Nanobody variants against a bacterial histidine kinase

The target is a bacterial histidine kinase, possibly a single domain of it: MKGRLLIVEDEPGIRNLLAQLFRAEGYETDVAVDGEEAIVYLQEAVYDLLLMDVNMPGRTGIEVLRHQDRIGRRVRTILMTALGEKEAMEEAKRLGVVAFFGKPFDIFELKKEVTVQISHDVSG

The starting nanobody, numbered sequentially along the chain: QLQLVESGGGLVQAGGSMRLSCAASRNIIDYSMGWHRQAPGKQRELVAKIPPQGILYADSVKGRFTISRDNTKNTVYLQMNSLKVEDTAVYYCAALNNNNYDYYWGQGTQVTVSS

Modelled complex:
């Protein structure tokens, strides 16, 4: 088992692409369609990595991470979208974000980063 | 493709109970089934989800709501007890295909909880 991922993405085409991609790579993959669903998944299970869009209707990706921090349940996270300000990026890193990917993103580079971040935990 | 039809909604007094049903047009064994709700002027939120293994509940409904499924009838249920005025919303059945990650929504059923 390569690891357990939670993918949080409201855009259907991107969601289906990412979920099929990482399932095919051998990851145990759960999918949330928005931030509210993500919170419930994170409440009920432990994930090795969260792959999450920031710009979602309602609860944003940053708001998901703030919620997790407040309850003491930070999770290693790759955020998909560009953050424009140094202070926002510093907050994201403090909340457990280990990588940022802008949209449009390179699928090959994303796969490499997921591999790195999952392997990092195993090596520790 | 997959059609979902909710039923069982209506008017109920606070403290009361209500059971929603969701009939699926085909076999649901490979689907994660769920209930979402949307109150007027609010974002749609997950209430409960029943994947092939495990069950998930939003904190706001834990201990009061129970999701269940009957795969032989392709039906999902939501038992709602100890209803509060804040549970008033349109409740939507939803299905996520665990093989290709497409999802489907029902048309919704209104639940109104009066004080």
């Amino acid at each position: 088992m390569k690891g357990r991922l939670l993918i949080v993405e409201d855009e259907p085409g991107i969601r289906n692409l990412l979920a099929q991609l990482f399932r095919a790579e051998g990851y145990e993959t759960d999918v949330a369609v928005d931030g509210e669903e993500a919170i419930v998944y994170l409440q009920e299970a432990v994930y090795d990595l969260l792959l999450m869009d920031v710009n979602m209707p309602g609860r944003t990706g940053i708001e998901v991470l703030r919620h997790q921090d407040r309850i003491g349940r930070r999770v290693r996270t790759i955020l998909m979208t560009a953050l424009g300000e140094k202070e926002a990026m510093e907050e994201a890193k403090r909340l457990g974000v280990v990588a940022f990917f802008g949209k449009p993103f390179d699928i090959f580079e994303l796969k490499k980063e997921v591999t790195v971040q999952i392997s990092h935990d195993v090596s520790g | 493709q997959l059609q979902l039809v909710e039923s069982g909604g209506g008017l109920v007094q606070a403290g009361g109970s209500m059971r929603l049903s969701c009939a699926a047009s085909r076999n649901i064994i490979d689907y994660s089934m769920g209930w979402h709700r949307q109150a007027p002027g609010k974002q749609r939120e997950l209430v409960a989800k029943i994947p092939p293994q495990g069950i998930l509940y939003a904190d706001s409904v834990k201990g009061r709501f129970t999701i269940s499924r009957d795969n032989t009838k392709n039906t999902v249920y939501l038992q709602m007890n100890s209803l509060k005025v804040e549970d008033t919303a349109v409740y939507y059945c939803a299905a996520l295909n665990n093989n290709n990650y497409d999802y489907y929504w029902g048309q919704g059923t209104q639940v109104t909880v009066s004080s």

All structures and outcomes here are computed, and none has been checked by experiment.

The first mutant makes three swaps in the nanobody: tryptophan in place of Gln53 in CDR2, and aspartate in place of Asn99 and tyrosine in place of Asn100 in CDR3. Gln53 and Asn99 have no consistent partner, and Asn100 only grazes target Asn16 and Gln20. Together the swaps are predicted to strengthen binding, and this mutant becomes the reference, the best design so far and the one that further swaps build on. Trp53 lies against target Arg4, Asp30, Tyr41 and Ala45 and hydrogen bonds to Asp30. Asp99 forms a salt bridge with target Arg23, while Tyr100 stays peripheral. The broad indole contact is a plausible source of the gain, but this comparison cannot separate the three swaps.

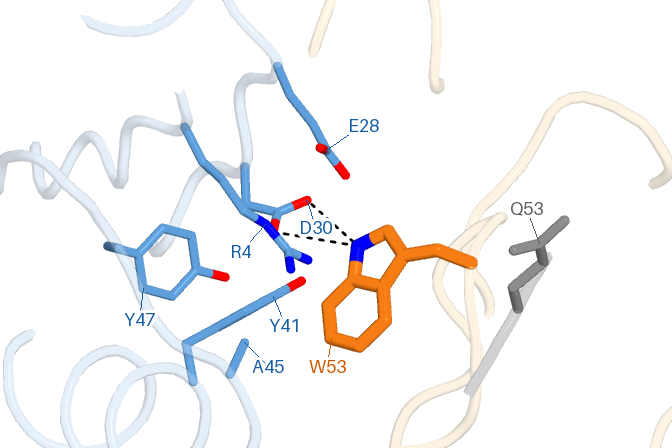
Tryptophan in place of Gln53 near target Arg4, Asp30, Tyr41 and Ala45, with the old side chain gray, the new one orange and target residues blue. The close-ups each come from a single predicted structure, whose polar contacts are dashed; the discussion ignores those that don't recur across predictions.

Next comes histidine in place of Tyr57, a CDR2 residue whose backbone hydrogen bonds to target Gln43. The swap is predicted to be severely damaging, so the reference stands. No reliable binding pose emerges. A backbone bond need not depend on the side chain, so the contact does not explain the loss; perhaps the tyrosine ring helps hold this stretch in shape.

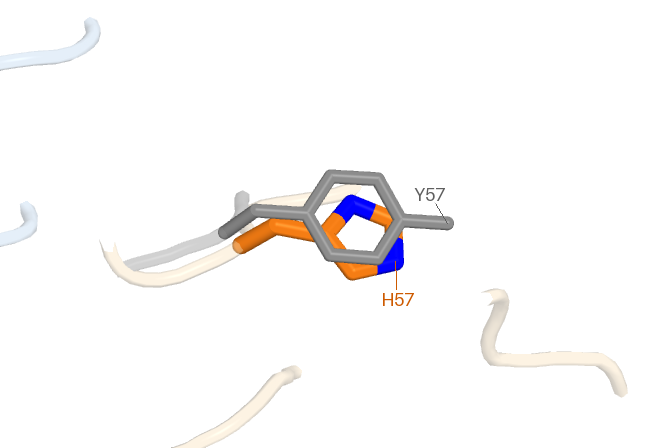
Histidine in place of Tyr57 on the nanobody.

Asparagine in place of Asp99 restores the starting residue and removes the charge that pairs with target Arg23. This is predicted to stabilize the complex, and the mutant becomes the reference. Asn99 hydrogen bonds through its backbone to target Gln20, while the bond from nanobody Tyr57 to target Gln43 drops out of this model. An exposed salt bridge often barely repays the cost of shedding water, and the neutral amide may let the loop settle better.

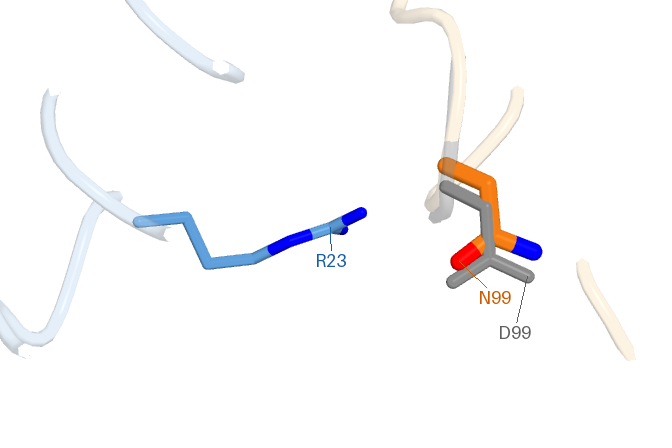
Asparagine in place of Asp99, with target Arg23.

Glutamine in place of Trp53 is another return to the starting sequence, replacing a ring that hydrogen bonds to target Asp30 and rests on Asp30, Tyr41 and Ala45. Binding is predicted to weaken sharply, and Trp53 stays. The mutant cannot be placed on the target with confidence. Tryptophan is clearly preferred to glutamine here, which supports the idea that it contributed to the first gain.

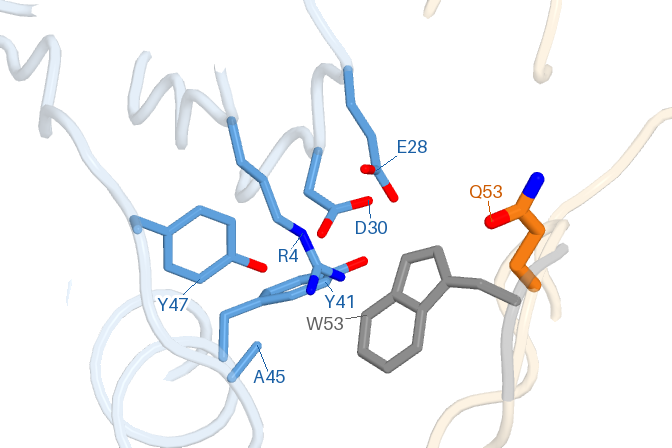
Glutamine in place of Trp53, among target Arg4, Asp30, Tyr41 and Ala45.

Nearby in CDR2, isoleucine goes in place of Pro51, which only brushes target Tyr41. The swap is predicted to be advantageous and is carried into the reference. Ile51 makes just glancing contact with target Asp30 and Tyr41, and nanobody Trp53 no longer leans on Tyr41. These contacts hardly account for the gain, which may instead come from releasing proline's constraint on the backbone while keeping a nonpolar side chain.

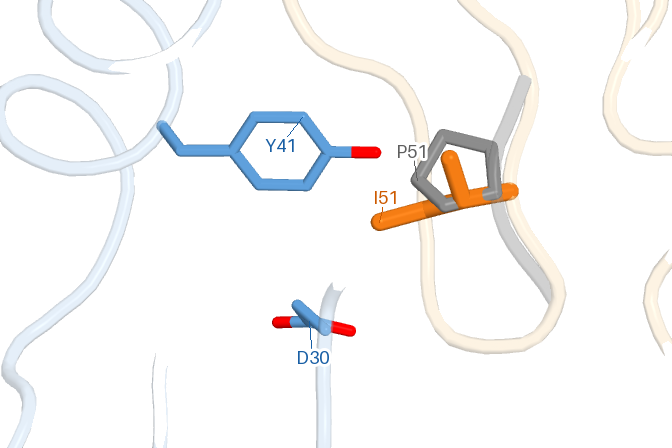
Isoleucine in place of Pro51, beside target Asp30 and Tyr41.

The next mutant combines arginine in place of Ile51, serine in place of Trp53 and threonine in place of Tyr100. Ile51 and Tyr100 touch the target only lightly, whereas Trp53 covers target Arg4, Asp30 and Ala45. The combination is predicted to destabilize the complex greatly and is dropped. Arg51 forms a salt bridge with target Asp30 and lies along Tyr41, but it also comes close to the positive Arg4, while Ser53 scarcely reaches Asp30. Repulsion and lost packing are both candidates, and this mutant alone cannot distinguish them.

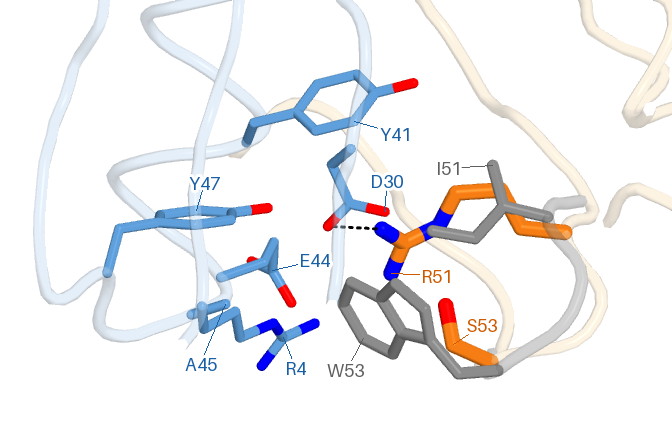
Serine in place of Trp53 and arginine in place of Ile51, with target Arg4, Asp30, Tyr41 and Ala45.

Phenylalanine in place of Ile51 puts an aromatic ring where the old side chain skims target Asp30 and Tyr41. It is predicted to be very damaging, and the reference keeps isoleucine. There is no trustworthy pose to inspect, but a rigid ring may be too bulky for the space near nanobody Trp53.

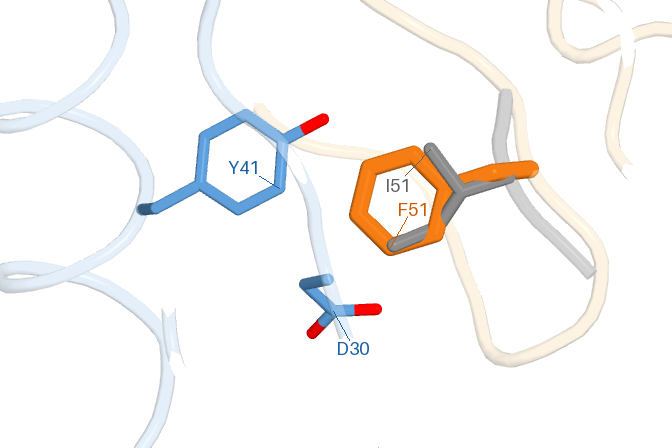
Phenylalanine in place of Ile51, beside target Asp30 and Tyr41.

In CDR3, one mutant carries histidine in place of Tyr101, leucine in place of Asp102 and histidine in place of Tyr103. Tyr101 nestles against target Asn16, Ala19, Gln20 and Val31, hydrogen bonds to Arg23, and bonds to Arg15 through its backbone. Asp102 just reaches target Arg15, and Tyr103 rests on target Val33 and hydrogen bonds to Glu37. The set is predicted to weaken binding drastically and is not kept. No convincing complex forms in the model. Smaller, more polar histidines probably cannot match the reach and packing of the tyrosines, though the loss cannot be assigned to any one swap.

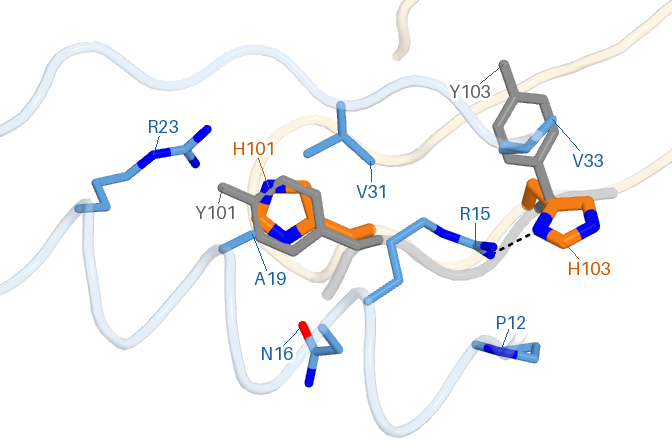
Histidines in place of Tyr101 and Tyr103, with target Arg15, Asn16, Ala19, Arg23, Val31 and Val33.

Aspartate in place of Trp53 puts a short acid where the indole meets target Arg4, Asp30 and Ala45. This swap is predicted to destabilize the complex severely, leaving the reference unchanged. Asp53 ends up near target Glu28 and Asp30, so repulsion between carboxylates is the likely cause.

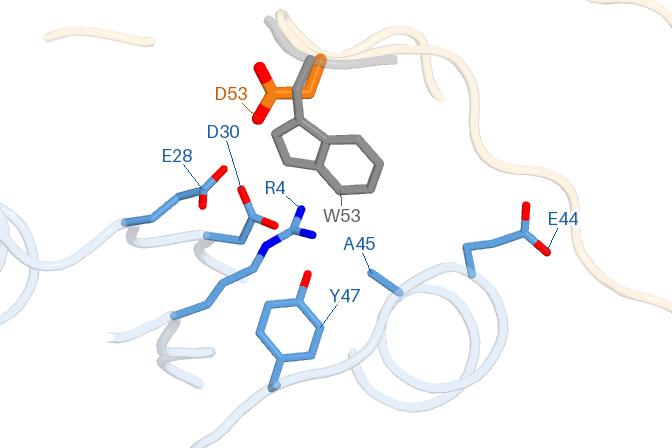
Aspartate in place of Trp53, near target Arg4, Glu28, Asp30 and Ala45.

Another mutant has methionine in place of Trp53, histidine in place of Ile55 and glutamine in place of Asn99. In the reference, Trp53 holds its patch around target Asp30, Ile55 grazes target Glu44, and the Asn99 backbone bonds to target Gln20. The three are predicted to be highly damaging together, and none is retained. Met53 settles against target Glu28, His55 finds no lasting partner, and Gln99 only brushes target Asn16 and Gln20. The lost hydrogen bonds may matter, but each swap's share is unknown.

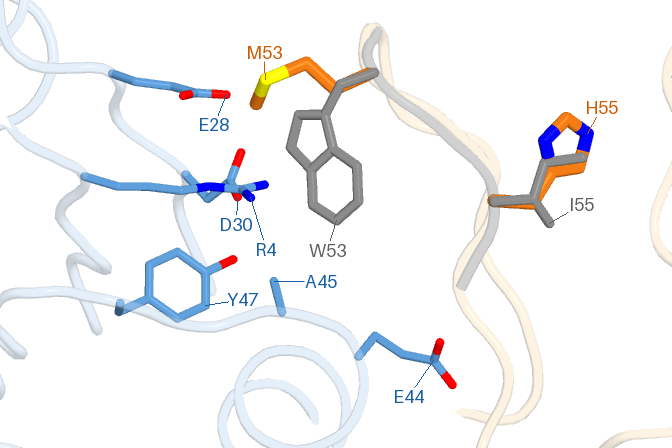
Methionine in place of Trp53 and histidine in place of Ile55, with target Glu28, Asp30 and Glu44.

Leucine in place of Ile51 changes the branching of a side chain in light contact with target Asp30 and Tyr41. The swap is predicted to be tolerated, with essentially no change, so Ile51 remains in the reference. Leu51 sits more fully against target Tyr41. Elsewhere, nanobody Leu96 gains contact with target Val31 and nanobody Tyr101 loses contact with target Asn16. A medium-sized aliphatic residue of either shape seems to suit the position.

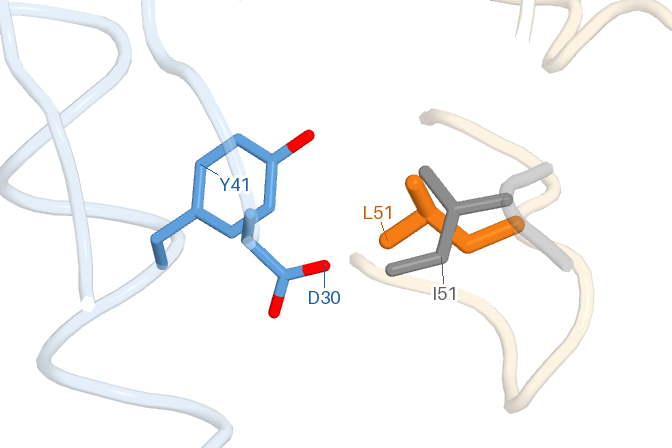
Leucine in place of Ile51, beside target Asp30 and Tyr41.

With glutamate in place of Trp53, a longer acid takes over the ring's position by target Arg4, Asp30 and Ala45. Binding is predicted to weaken greatly, and the swap is discarded. Like aspartate, Glu53 lies close to target Glu28 and Asp30, so the extra methylene apparently offers no escape from their negative charge.

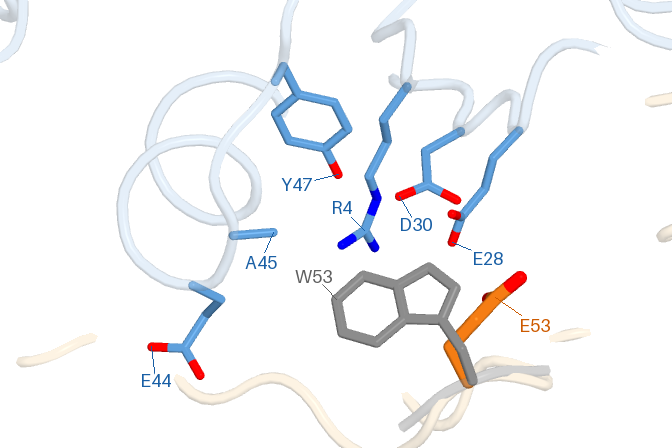
Glutamate in place of Trp53, near target Arg4, Glu28, Asp30 and Ala45.

Lysine in place of Ile51 comes with serine in place of Trp53 and aspartate in place of Asn97. Of the old residues, Trp53 is well seated by target Asp30, Ile51 skims Asp30 and Tyr41, and Asn97 has no regular contact. This mutant is predicted to destabilize the complex strongly, and the reference holds. Lys51 behaves as arginine does, pairing with target Asp30 and lying on Tyr41 while approaching Arg4. Ser53 only grazes target Arg4 and Asp30, and Asp97 finds no partner. The recurring positive charge near Arg4 is suspect, although it is again mixed with other swaps.

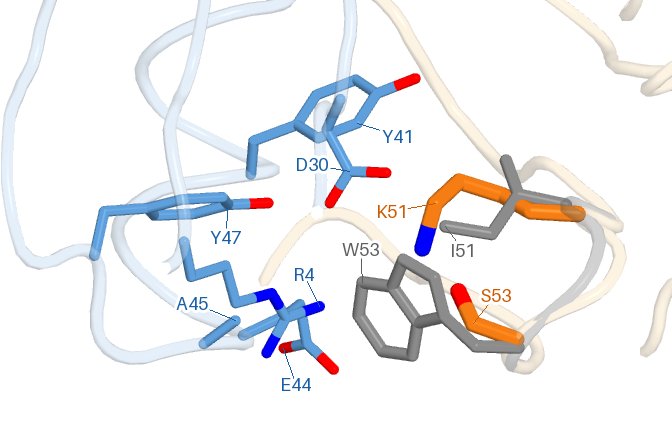
Serine in place of Trp53 and lysine in place of Ile51, with target Arg4, Asp30, Tyr41 and Ala45.

A mutant confined to CDR2 puts asparagine in place of Trp53, serine in place of Tyr57 and phenylalanine in place of Ala58. Besides the Trp53 contacts around target Asp30, the current reference shows the Tyr57 backbone bond to target Gln43 and a faint touch from Ala58 on target Val40 and Gln43. The swaps are predicted to be severely damaging and are left behind. Without a dependable pose, the contacts offer no explanation, though replacing Tyr57 is also costly in the histidine mutant.

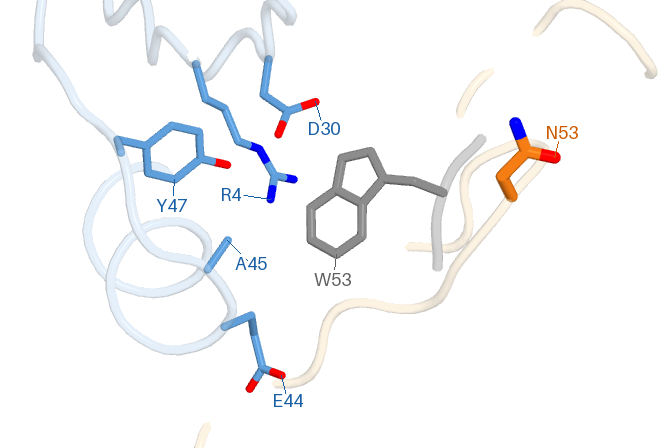
Asparagine in place of Trp53, with target Arg4, Asp30, Glu44, Ala45 and Tyr47.

Lysine in place of Tyr103 replaces the ring that rests on target Val33 and hydrogen bonds to Glu37. It is predicted to weaken binding by a wide margin, so tyrosine stays. Lys103 still contacts Val33 and even forms a salt bridge with Glu37, so the partners alone do not explain the result. A flexible, charged chain is probably a poor substitute for a flat ring over a nonpolar valine.

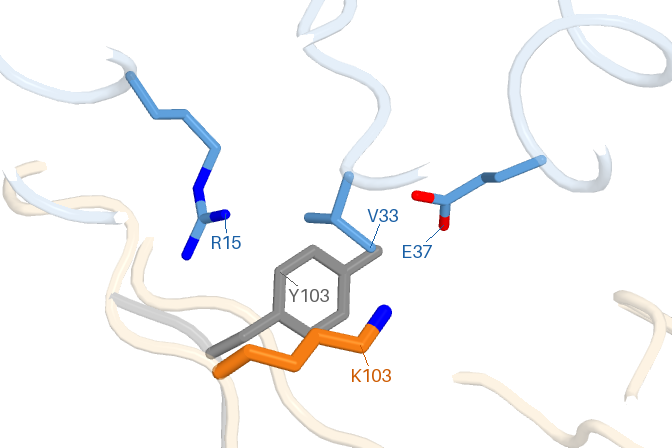
Lysine in place of Tyr103, with target Arg15, Val33 and Glu37.

Serine in place of Trp53 now appears alone, removing the indole from target Arg4, Asp30 and Ala45. The swap is predicted to be tolerated, about level with the reference, which keeps Trp53. Ser53 hydrogen bonds to target Arg4, and the backbone of nanobody Tyr57 gains a bond to target Glu44; these may offset the lost packing. A large ring is therefore not essential in the predictions. The two earlier mutants containing Ser53 probably suffer from their other swaps or from the combination, with a positive charge at position 51 as the common feature.

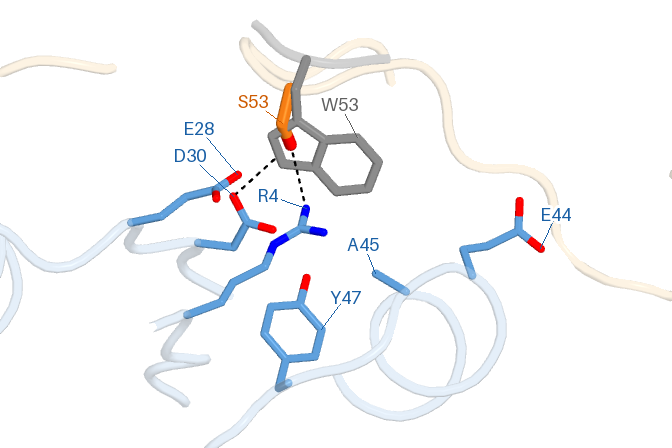
Serine in place of Trp53, near target Arg4, Asp30, Glu44 and Ala45.

Asparagine in place of Trp53 is then combined with valine in place of Tyr57 and valine in place of Tyr103. The old residues engage, respectively, the target patch around Asp30, target Gln43, and target Val33 and Glu37. The mutant is predicted to destabilize the complex greatly and is not adopted. Only faint contacts remain at these positions: Asn53 with target Glu28 and Asp30, Val57 with target Val40 and Glu44, and Val103 with target Arg15. Loosening three sites at once probably costs too much, though no single swap can be blamed.

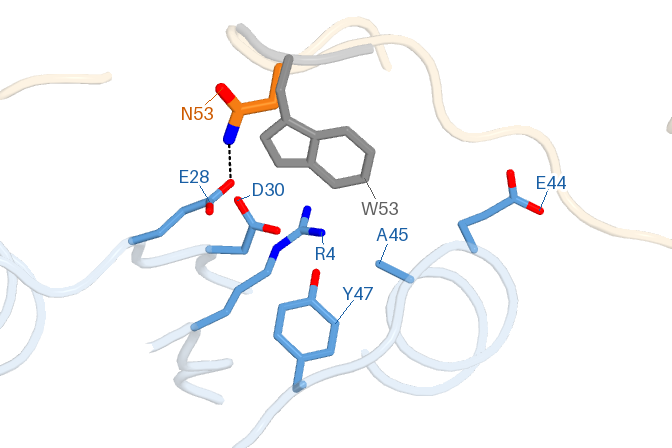
Asparagine in place of Trp53, with target Arg4, Glu28, Asp30 and Ala45.

The best design overall is the reference carrying isoleucine in place of Pro51, tryptophan in place of Gln53 and tyrosine in place of Asn100. It is predicted to bind far better than the start, and its interface is modelled with confidence.

Its sequence is: QLQLVESGGGLVQAGGSMRLSCAASRNIIDYSMGWHRQAPGKQRELVAKIIPWGILYADSVKGRFTISRDNTKNTVYLQMNSLKVEDTAVYYCAALNNNYYDYYWGQGTQVTVSS

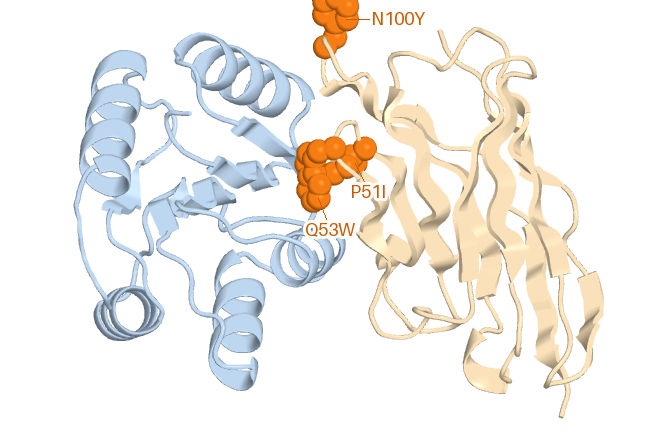
The whole final complex, with the target pale blue, the nanobody pale orange and the side chains that differ from the start as orange spheres.

Against this target, the predictions favor a nanobody that engages through both CDR2 and CDR3. At position 53 they favor tryptophan, which covers target Arg4, Asp30 and Ala45, or about equally serine, which hydrogen bonds to Arg4. Acids there, next to target Glu28 and Asp30, are best avoided, and so is glutamine. Position 51 does best with isoleucine or leucine, less well with proline and poorly with phenylalanine. Positive charges there look unfavorable too, although they appear only in combinations. Position 57 is best left as tyrosine, even though its contact is through the backbone.

In CDR3, the predictions favor asparagine over aspartate at 99 and tyrosine over lysine at 103, both cases in which a salt bridge belongs to the poorer variant. Tyr101 is worth keeping for its broad contact with the target helix from Arg15 to Arg23, though it is never changed alone, and the value of the peripheral Tyr100 is unresolved. The rest of the modelled interface is untested by swaps: nanobody Gln43, Leu46, Lys49, Leu56, Asp59 and Lys62 meet the target helix from Glu37 to Glu44 and the loop at Gly58, and the nanobody Asn98 backbone bonds to target Arg23. Around that base, the predictions favor well-fitting neutral side chains over added charges.